# Mutations in a minibinder designed against a head decoration protein

The target is the head decoration protein from Thermodesulfobacteriota.

Target sequence: MEETTLNQKTLIASDTYDPVLKKQTIGTGIDLIAGTILGRVTASRKLLAYAAASNDGSQNPVGVLMEDASAAASDVDAVVGFPGAYVKGNMIGLDQAGEDALEARGIIFI

Starting binder sequence: MKVYLDDNGIIVVEGVPKLLSDEAILETFKKIEDKISKEELLKYFNEGKPFTVKNQTITILSRKNGKVLASISFEVDGVKRSKLVKLIPN

Computed backbone of the complex, before any changes:
């Protein structure tokens, strides 16, 4: 029996400031869910969860994961949000330093 | 109604009616489910077997002015897949 479940997890906070969405490579590590703040590993250019204590480049946040990424065993491609307005309460891994850094990139949390 | 895949791998559905309720969104996805599933699952098509998407979950990520951004999660041969879909009204 086919079954369709409808959920709501609003990520985009503005009717008038549409996010810039682009496909990016999510690096192997752990499975990530939509809303995860992402940083870019300098050497590989792949995205991982933003981690302020890292030293590989992922301590610098660059965007918001827009779809689940099953990256525990392999790299995956996923859509990432860049300049835009996002629902602050639905973000994962966002801290004050990350919010400040992302605002400088035109990525706003409401 | 026009369905295509954009450069970022997002499925775009243009020409849908304005979608103001969860019920209307669900009905719209059911009307296009076979088309979306076929285009996404062409590599899994077996000769003589129907295309179906099973155990799918639709998560609404944005709803503004009848435009919908959603994630469809589904399972193909035991592997979970997901795809973003934009529904754009007339």

All structures and binding outcomes described here are computed predictions, not measurements.

1. The first mutant of the binder has asparagine in place of Leu26, arginine in place of Lys83 and proline in place of Leu84. Leu26 contacts target Leu6, Lys83 grazes target Glu67, and Leu84 rests against target Met66, Glu67 and Val79. These mutations seem to diminish predicted affinity. No reliable bound structure emerges; lost hydrophobic contact and a proline within a strand are plausible causes.

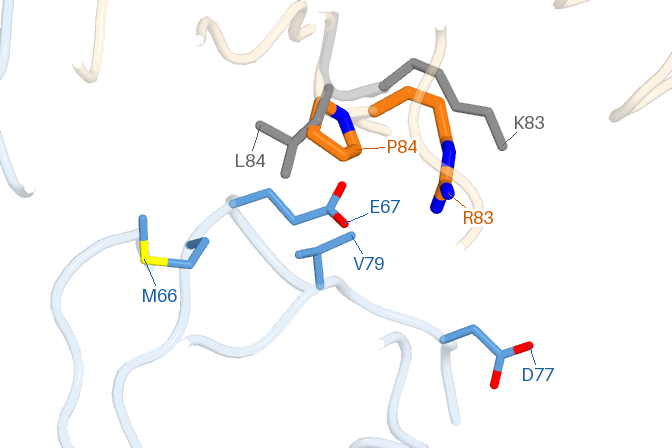
Proline in place of Leu84 and arginine in place of Lys83 (old side chains gray, new orange), with target Met66, Glu67 and Val79 (blue). These views use one predicted model apiece and draw its polar contacts as dashes; the description keeps to bonds found in a majority of the models.

2. This mutant has alanine in place of Ile10, asparagine in place of Leu61 and histidine in place of Lys64. These strand residues touch target Leu21 and Val79, Leu11, and Asp15, respectively. The modelled interaction loses strength against the working design, still the starting sequence. The binder's placement is uncertain, perhaps because it offers less hydrophobic surface.

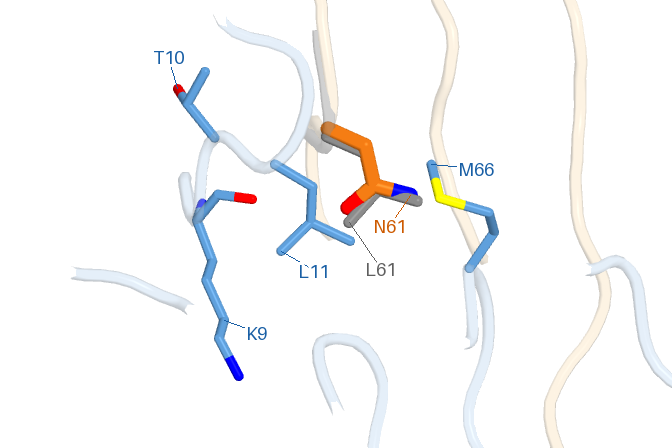
Asparagine in place of Leu61, with target Lys9, Thr10, Leu11 and Met66.

3. The mutations are threonine in place of Gln56, aspartate in place of Ser62 and lysine in place of Leu84. Gln56 pairs backbones with target Glu3 and Thr5, Ser62 touches target Ile12, and Leu84 covers the target's Val79 patch. Introducing them is predicted to lower binding greatly. No dependable complex results, possibly because charges suit these nonpolar neighbours poorly.

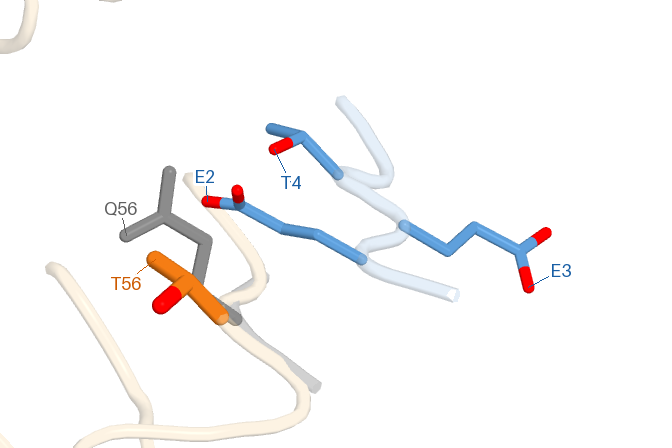
Threonine in place of Gln56, overlaid on the earlier design's pose, with target Glu2, Glu3 and Thr4.

4. Isoleucine is tried in place of Leu84, which contacts target Met66, Glu67 and Val79. It seems to leave predicted affinity about intact and is not kept. Ile84 retains the Glu67 and Val79 contacts, and binder Ser82 gains a hydrogen bond to target Glu67. A similar aliphatic side chain apparently suffices.

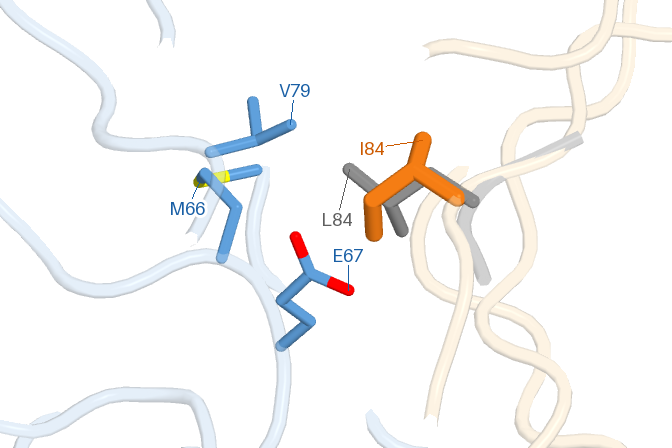
Isoleucine in place of Leu84, with target Met66, Glu67 and Val79.

5. This mutant has aspartate in place of Asn8, tyrosine in place of Gln56 and glutamate in place of Ser62. Loop residue Asn8 hydrogen-bonds to the target backbone at Leu21 and Lys23; the others touch target Thr4 and Ile12. The computed interaction loses strength against the working design. Its geometry is unresolved, but aspartate's inability to donate a side-chain hydrogen bond may contribute.

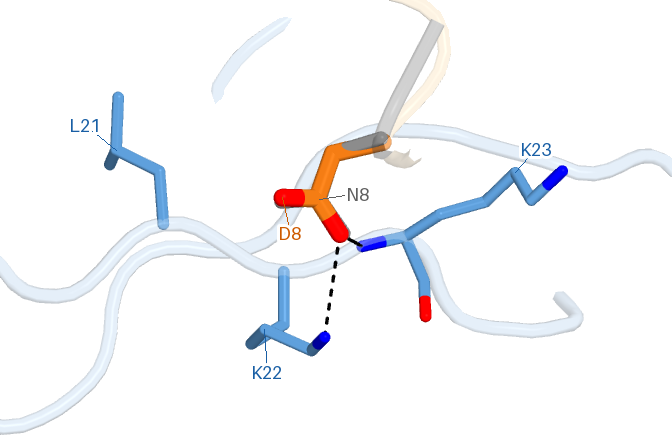
Aspartate in place of Asn8, with target Leu21, Lys22 and Lys23.

6. Histidine stands in place of Gln56, which pairs with target Glu3 and Thr5 and touches Thr4. Introducing it is expected to leave binding roughly intact, and it is not kept. His56 preserves the pairing, hydrogen-bonds to target Thr4 and reaches target Met1. The tolerance probably reflects pairing through backbone atoms.

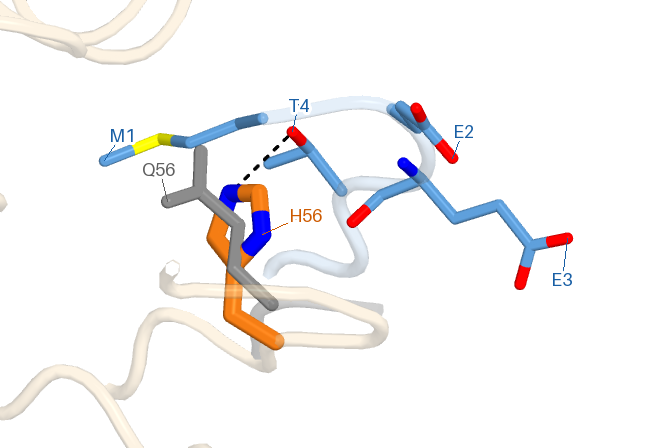
Histidine in place of Gln56, with target Met1 through Thr4.

7. The mutations are arginine in place of Glu33, leucine in place of Gln56 and valine in place of Lys83. Only Gln56 has substantial contacts, along target Glu3 to Thr5. They seem to leave predicted affinity about intact and are not kept. Leu56 loses the contact with target Thr4 but holds the backbone pairing, which likely matters more.

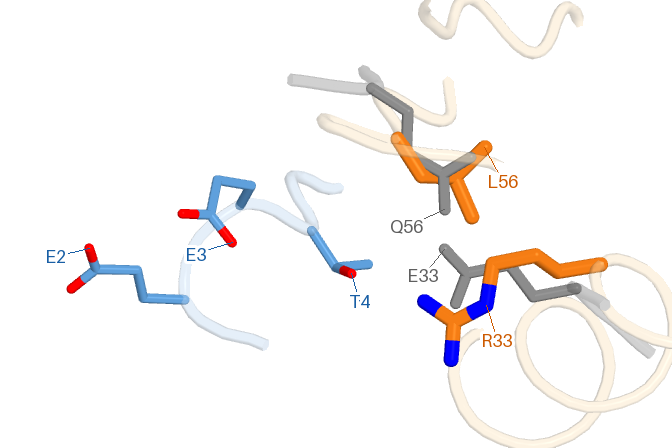
Leucine in place of Gln56 and arginine in place of Glu33, with target Glu2, Glu3 and Thr4.

8. This mutant has tyrosine in place of Asn8, leucine in place of Ile58 and isoleucine in place of Leu61. The original residues hydrogen-bond to the target backbone at Leu21 and Lys23, Thr5 and Asn7, and Leu11, respectively. The modelled interaction loses strength against the working design. The binder cannot be placed reliably; the lost amide or altered branching along the strand could be responsible.

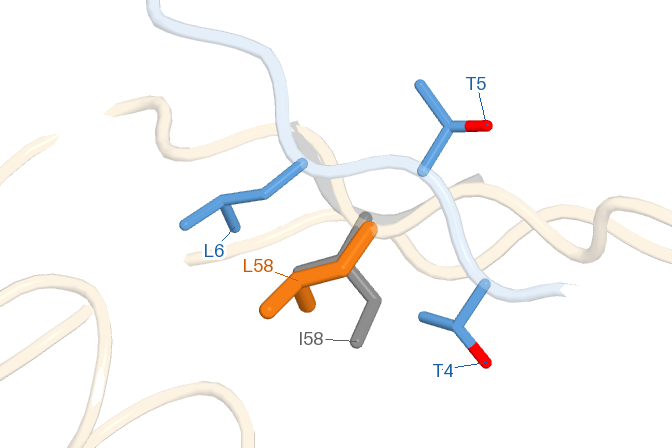
Leucine in place of Ile58, overlaid on the earlier design's pose, with target Thr4, Thr5 and Leu6.

9. The mutations are arginine in place of Asn55, tyrosine in place of Thr59 and lysine in place of Leu84. Asn55 grazes target Glu3, Thr59 touches target Asn7, and Leu84 covers the target's Val79 patch. Introducing them is predicted to lower binding sharply. No trustworthy complex emerges. Lys84, shared with mutant 3, is a suspect, though neither mutant isolates it.

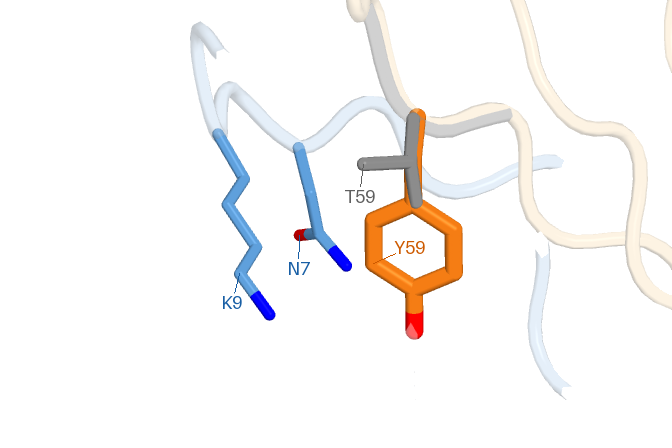
Tyrosine in place of Thr59, overlaid on the earlier design's pose, with target Asn7 and Lys9.

10. Tyrosine is tried in place of Leu61, which touches target Leu11 and pairs with its backbone. It seems to enhance predicted affinity and enters the working design. Tyr61 keeps those contacts, reaches target Lys9 and Ala34, and adds a backbone hydrogen bond to target Ile12. The ring probably covers surface that leucine cannot span.

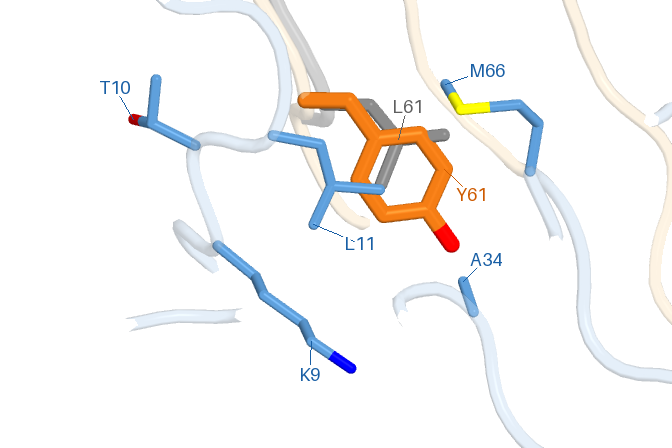
Tyrosine in place of Leu61, with target Lys9, Leu11 and Ala34.

11. This mutant has glutamate in place of Asp22, lysine in place of Glu33 and arginine in place of Ser82. Asp22 touches target Leu6, Glu33 lies near the like-charged target Glu2, and Ser82 hydrogen-bonds to the backbone of target Asp68. The computed interaction loses strength against the working design. Lys33 and Arg82 form salt bridges with target Glu2 and Asp68, but binder Leu84 loses its contact with target Met66 and its hydrogen bond to Glu67. These losses may outweigh the new charge pairs.

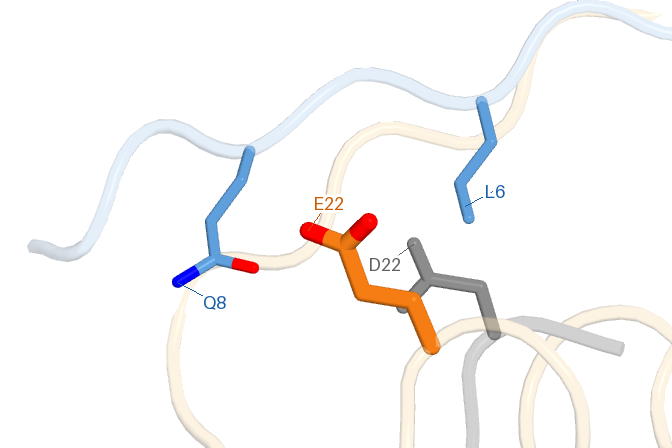
Glutamate in place of Asp22, with target Leu6 and Gln8.

12. The mutations are lysine in place of both Thr52 and Asn55, and leucine in place of Lys64. Thr52 makes no lasting contact, Asn55 grazes target Glu3, and Lys64 meets target Ala13, Ser14 and Asp15. Introducing them is predicted to raise binding, and all three join the working design. Lys55 lies against target Glu3, and Leu64 against target Ile12, Ser14 and Asp15. Charge complementarity or added hydrophobic contact could explain the gain.

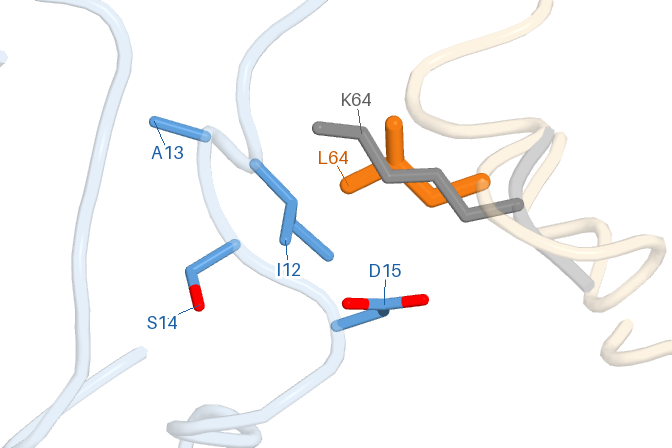
Leucine in place of Lys64, with target Ile12 through Asp15.

13. This mutant has phenylalanine in place of Leu26, tryptophan in place of Tyr61 and leucine in place of Lys86. Leu26 touches target Leu6, Tyr61 spans target Lys9, Leu11 and Ala34, and Lys86 has no regular partner. The mutations seem to diminish predicted affinity greatly. The bound arrangement is uncertain; the larger rings may crowd their sites.

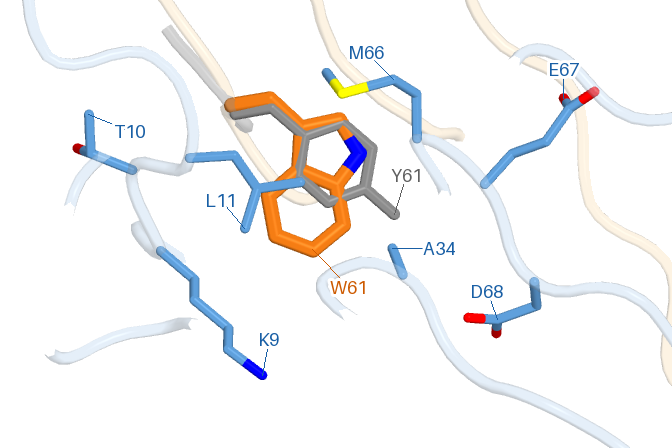
Tryptophan in place of Tyr61, with target Lys9, Leu11, Ala34 and Met66.

14. The mutations are isoleucine in place of Gln56, serine in place of Thr59 and leucine in place of Tyr61. Gln56 now hydrogen-bonds to target Glu2 and Thr4, Thr59 touches target Asn7, and Tyr61 reaches target Lys9 and Ala34. The modelled interaction loses much strength against the working design. Backbone pairing persists while those contacts fade or vanish, suggesting that side chains supply much of the predicted affinity.

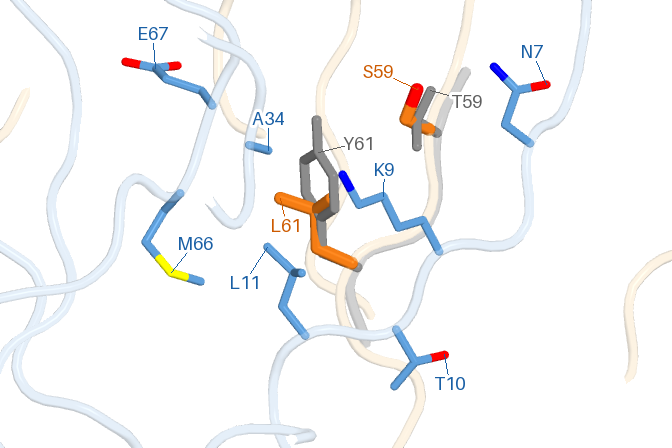
Leucine in place of Tyr61 and serine in place of Thr59, with target Asn7, Lys9, Leu11 and Ala34.

15. This mutant has leucine in place of Thr57, serine in place of Thr59 and aspartate in place of Asn65. Thr57 grazes target Thr5 and Asn7, Thr59 rests on that asparagine, and loop residue Asn65 brushes target Asp15. Introducing them is expected to lower binding. Leu57 makes fuller contact, but Ser59 scarcely reaches target Asn7 and Asp65 lies against target Asp15. Looser packing and charge repulsion are plausible causes.

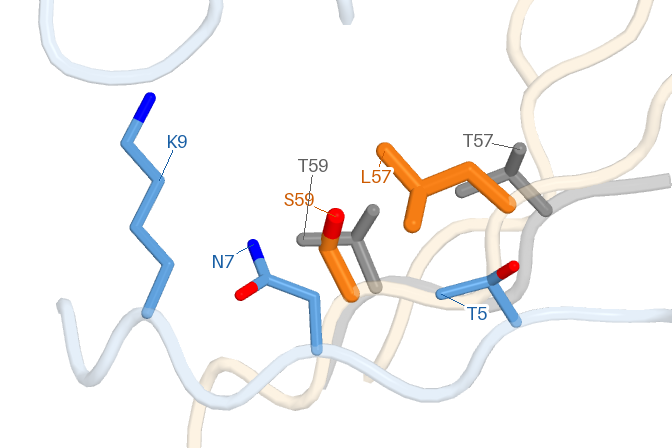
Leucine in place of Thr57 and serine in place of Thr59, with target Thr5, Asn7 and Lys9.

16. The mutations are asparagine in place of Gln56, arginine in place of Tyr61 and aspartate in place of Leu64. The old residues' target contacts include Thr4, Ala34 and Ile12, respectively. The mutations seem to diminish predicted affinity severely. Those contacts disappear, and Asp64 sits near target Asp15 and Asp18. Repulsion probably compounds the lost packing.

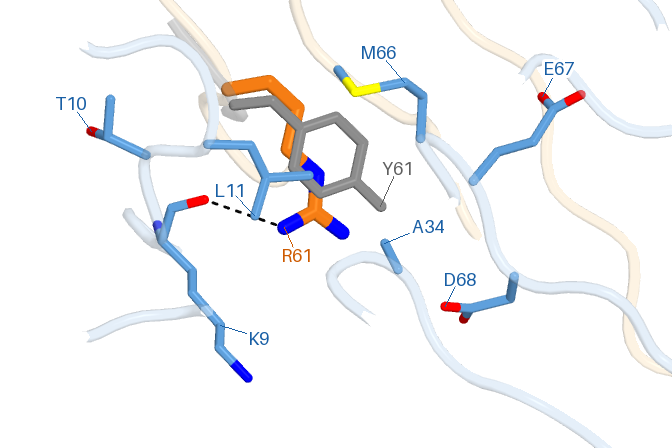
Arginine in place of Tyr61, with target Lys9, Leu11, Ala34 and Met66.

17. This mutant has glutamate in place of Leu26, tyrosine in place of Glu33 and lysine in place of Leu64. On the binder's helix, Leu26 touches target Leu6 and Glu33 lies near target Glu2; Leu64 contacts target Ile12, Ser14 and Asp15. The computed interaction gains strength over the working design, and all three mutations are kept. Glu26 touches target Thr4, Tyr33 touches target Met1, and Lys64 forms a salt bridge with target Asp18 and a hydrogen bond to the Ser14 backbone. Binder Lys54 also pairs with the backbone of target Glu2. Better charge matching and a fuller hold on the target's N-terminus may both contribute.

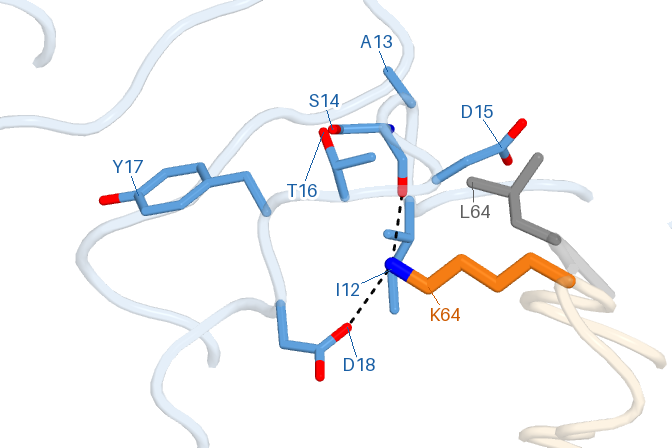
Lysine in place of Leu64, with target Ser14, Asp15 and Asp18.

18. Serine is tried in place of Phe51, a loop residue without persistent target contact. Introducing it is predicted to lower binding. Ser51 has no such contact either, so the interface does not explain the result. Phenylalanine may support the loop leading into the pairing strand.

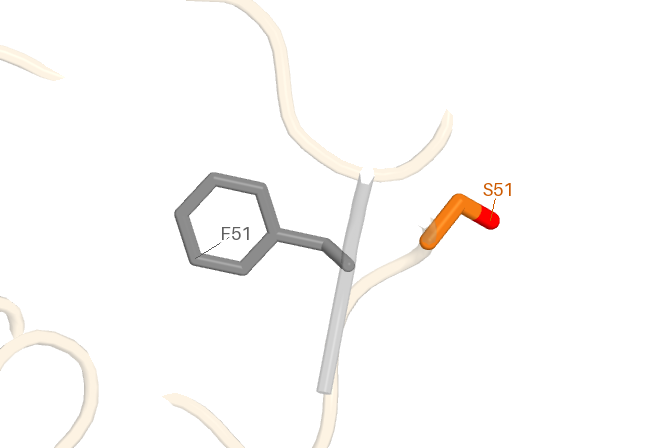
Serine in place of Phe51, with no target residue close enough to draw.

19. The mutations are proline in place of Leu19, glutamate in place of Lys49 and serine in place of Phe51, all loop residues without lasting target contact. They seem to diminish predicted affinity greatly. The new residues also lack steady partners, yet binder Glu26 loses target Thr4, and binder Lys30 and Tyr33 lose target Met1, despite some gains elsewhere. The altered loops may shift the helix.

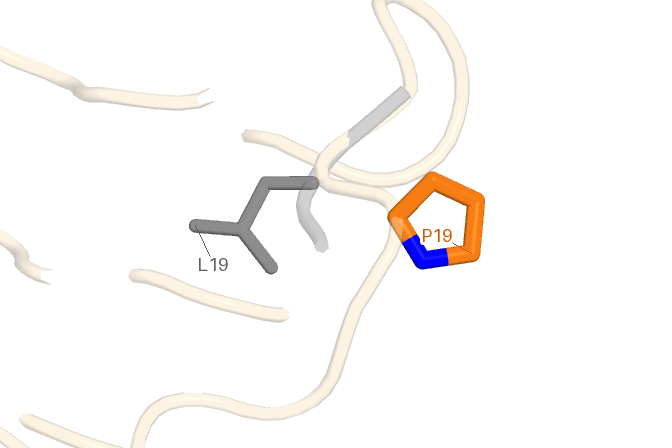
Proline in place of Leu19, with the old binder overlaid on the new pose and no target residue close enough to draw.

The best design is mutant 17, predicted to bind far better than the start, with a confidently modelled interface. It carries glutamate in place of Leu26, tyrosine in place of Glu33 and Leu61, and lysine in place of Thr52 and Asn55. Position 64 has returned to its original lysine.

Final binder sequence: MKVYLDDNGIIVVEGVPKLLSDEAIEETFKKIYDKISKEELLKYFNEGKPFKVKKQTITIYSRKNGKVLASISFEVDGVKRSKLVKLIPN

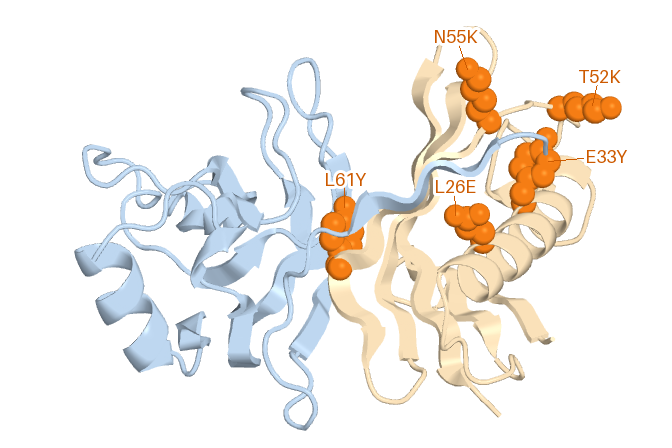
The final complex, with the target pale blue, the binder pale orange and side chains that differ from the start as orange spheres.

The predictions favor a binder strand that pairs with the target's N-terminal segment, from Glu2 to Leu11, through binder positions 54, 56, 58, 60 and 61. Tyrosine at 61, spanning target Lys9, Leu11 and Ala34, is the only gain traced to a single mutation. Isoleucines at 58 and 60 cover target Leu6, threonine at 59 meets target Asn7, and a small serine at 62 meets target Ile12. Position 56 tolerates glutamine, histidine or leucine in the starting design. Beside the strand, the favored designs keep an amide at 8 for the target backbone and aliphatic residues at 10 and 84 for target Val79.

On the evidence of combined mutations, the predictions also favor lysines at 55 and 64, facing target Glu3 and Asp18, and tyrosine at 33 against target Met1. The same kind of evidence argues against acidic residues at 62, 64 and 65, lysine or proline at 84, and tryptophan or arginine at 61. Binder Phe51 is best retained, since serine there lowers predicted binding even though neither residue steadily touches the target.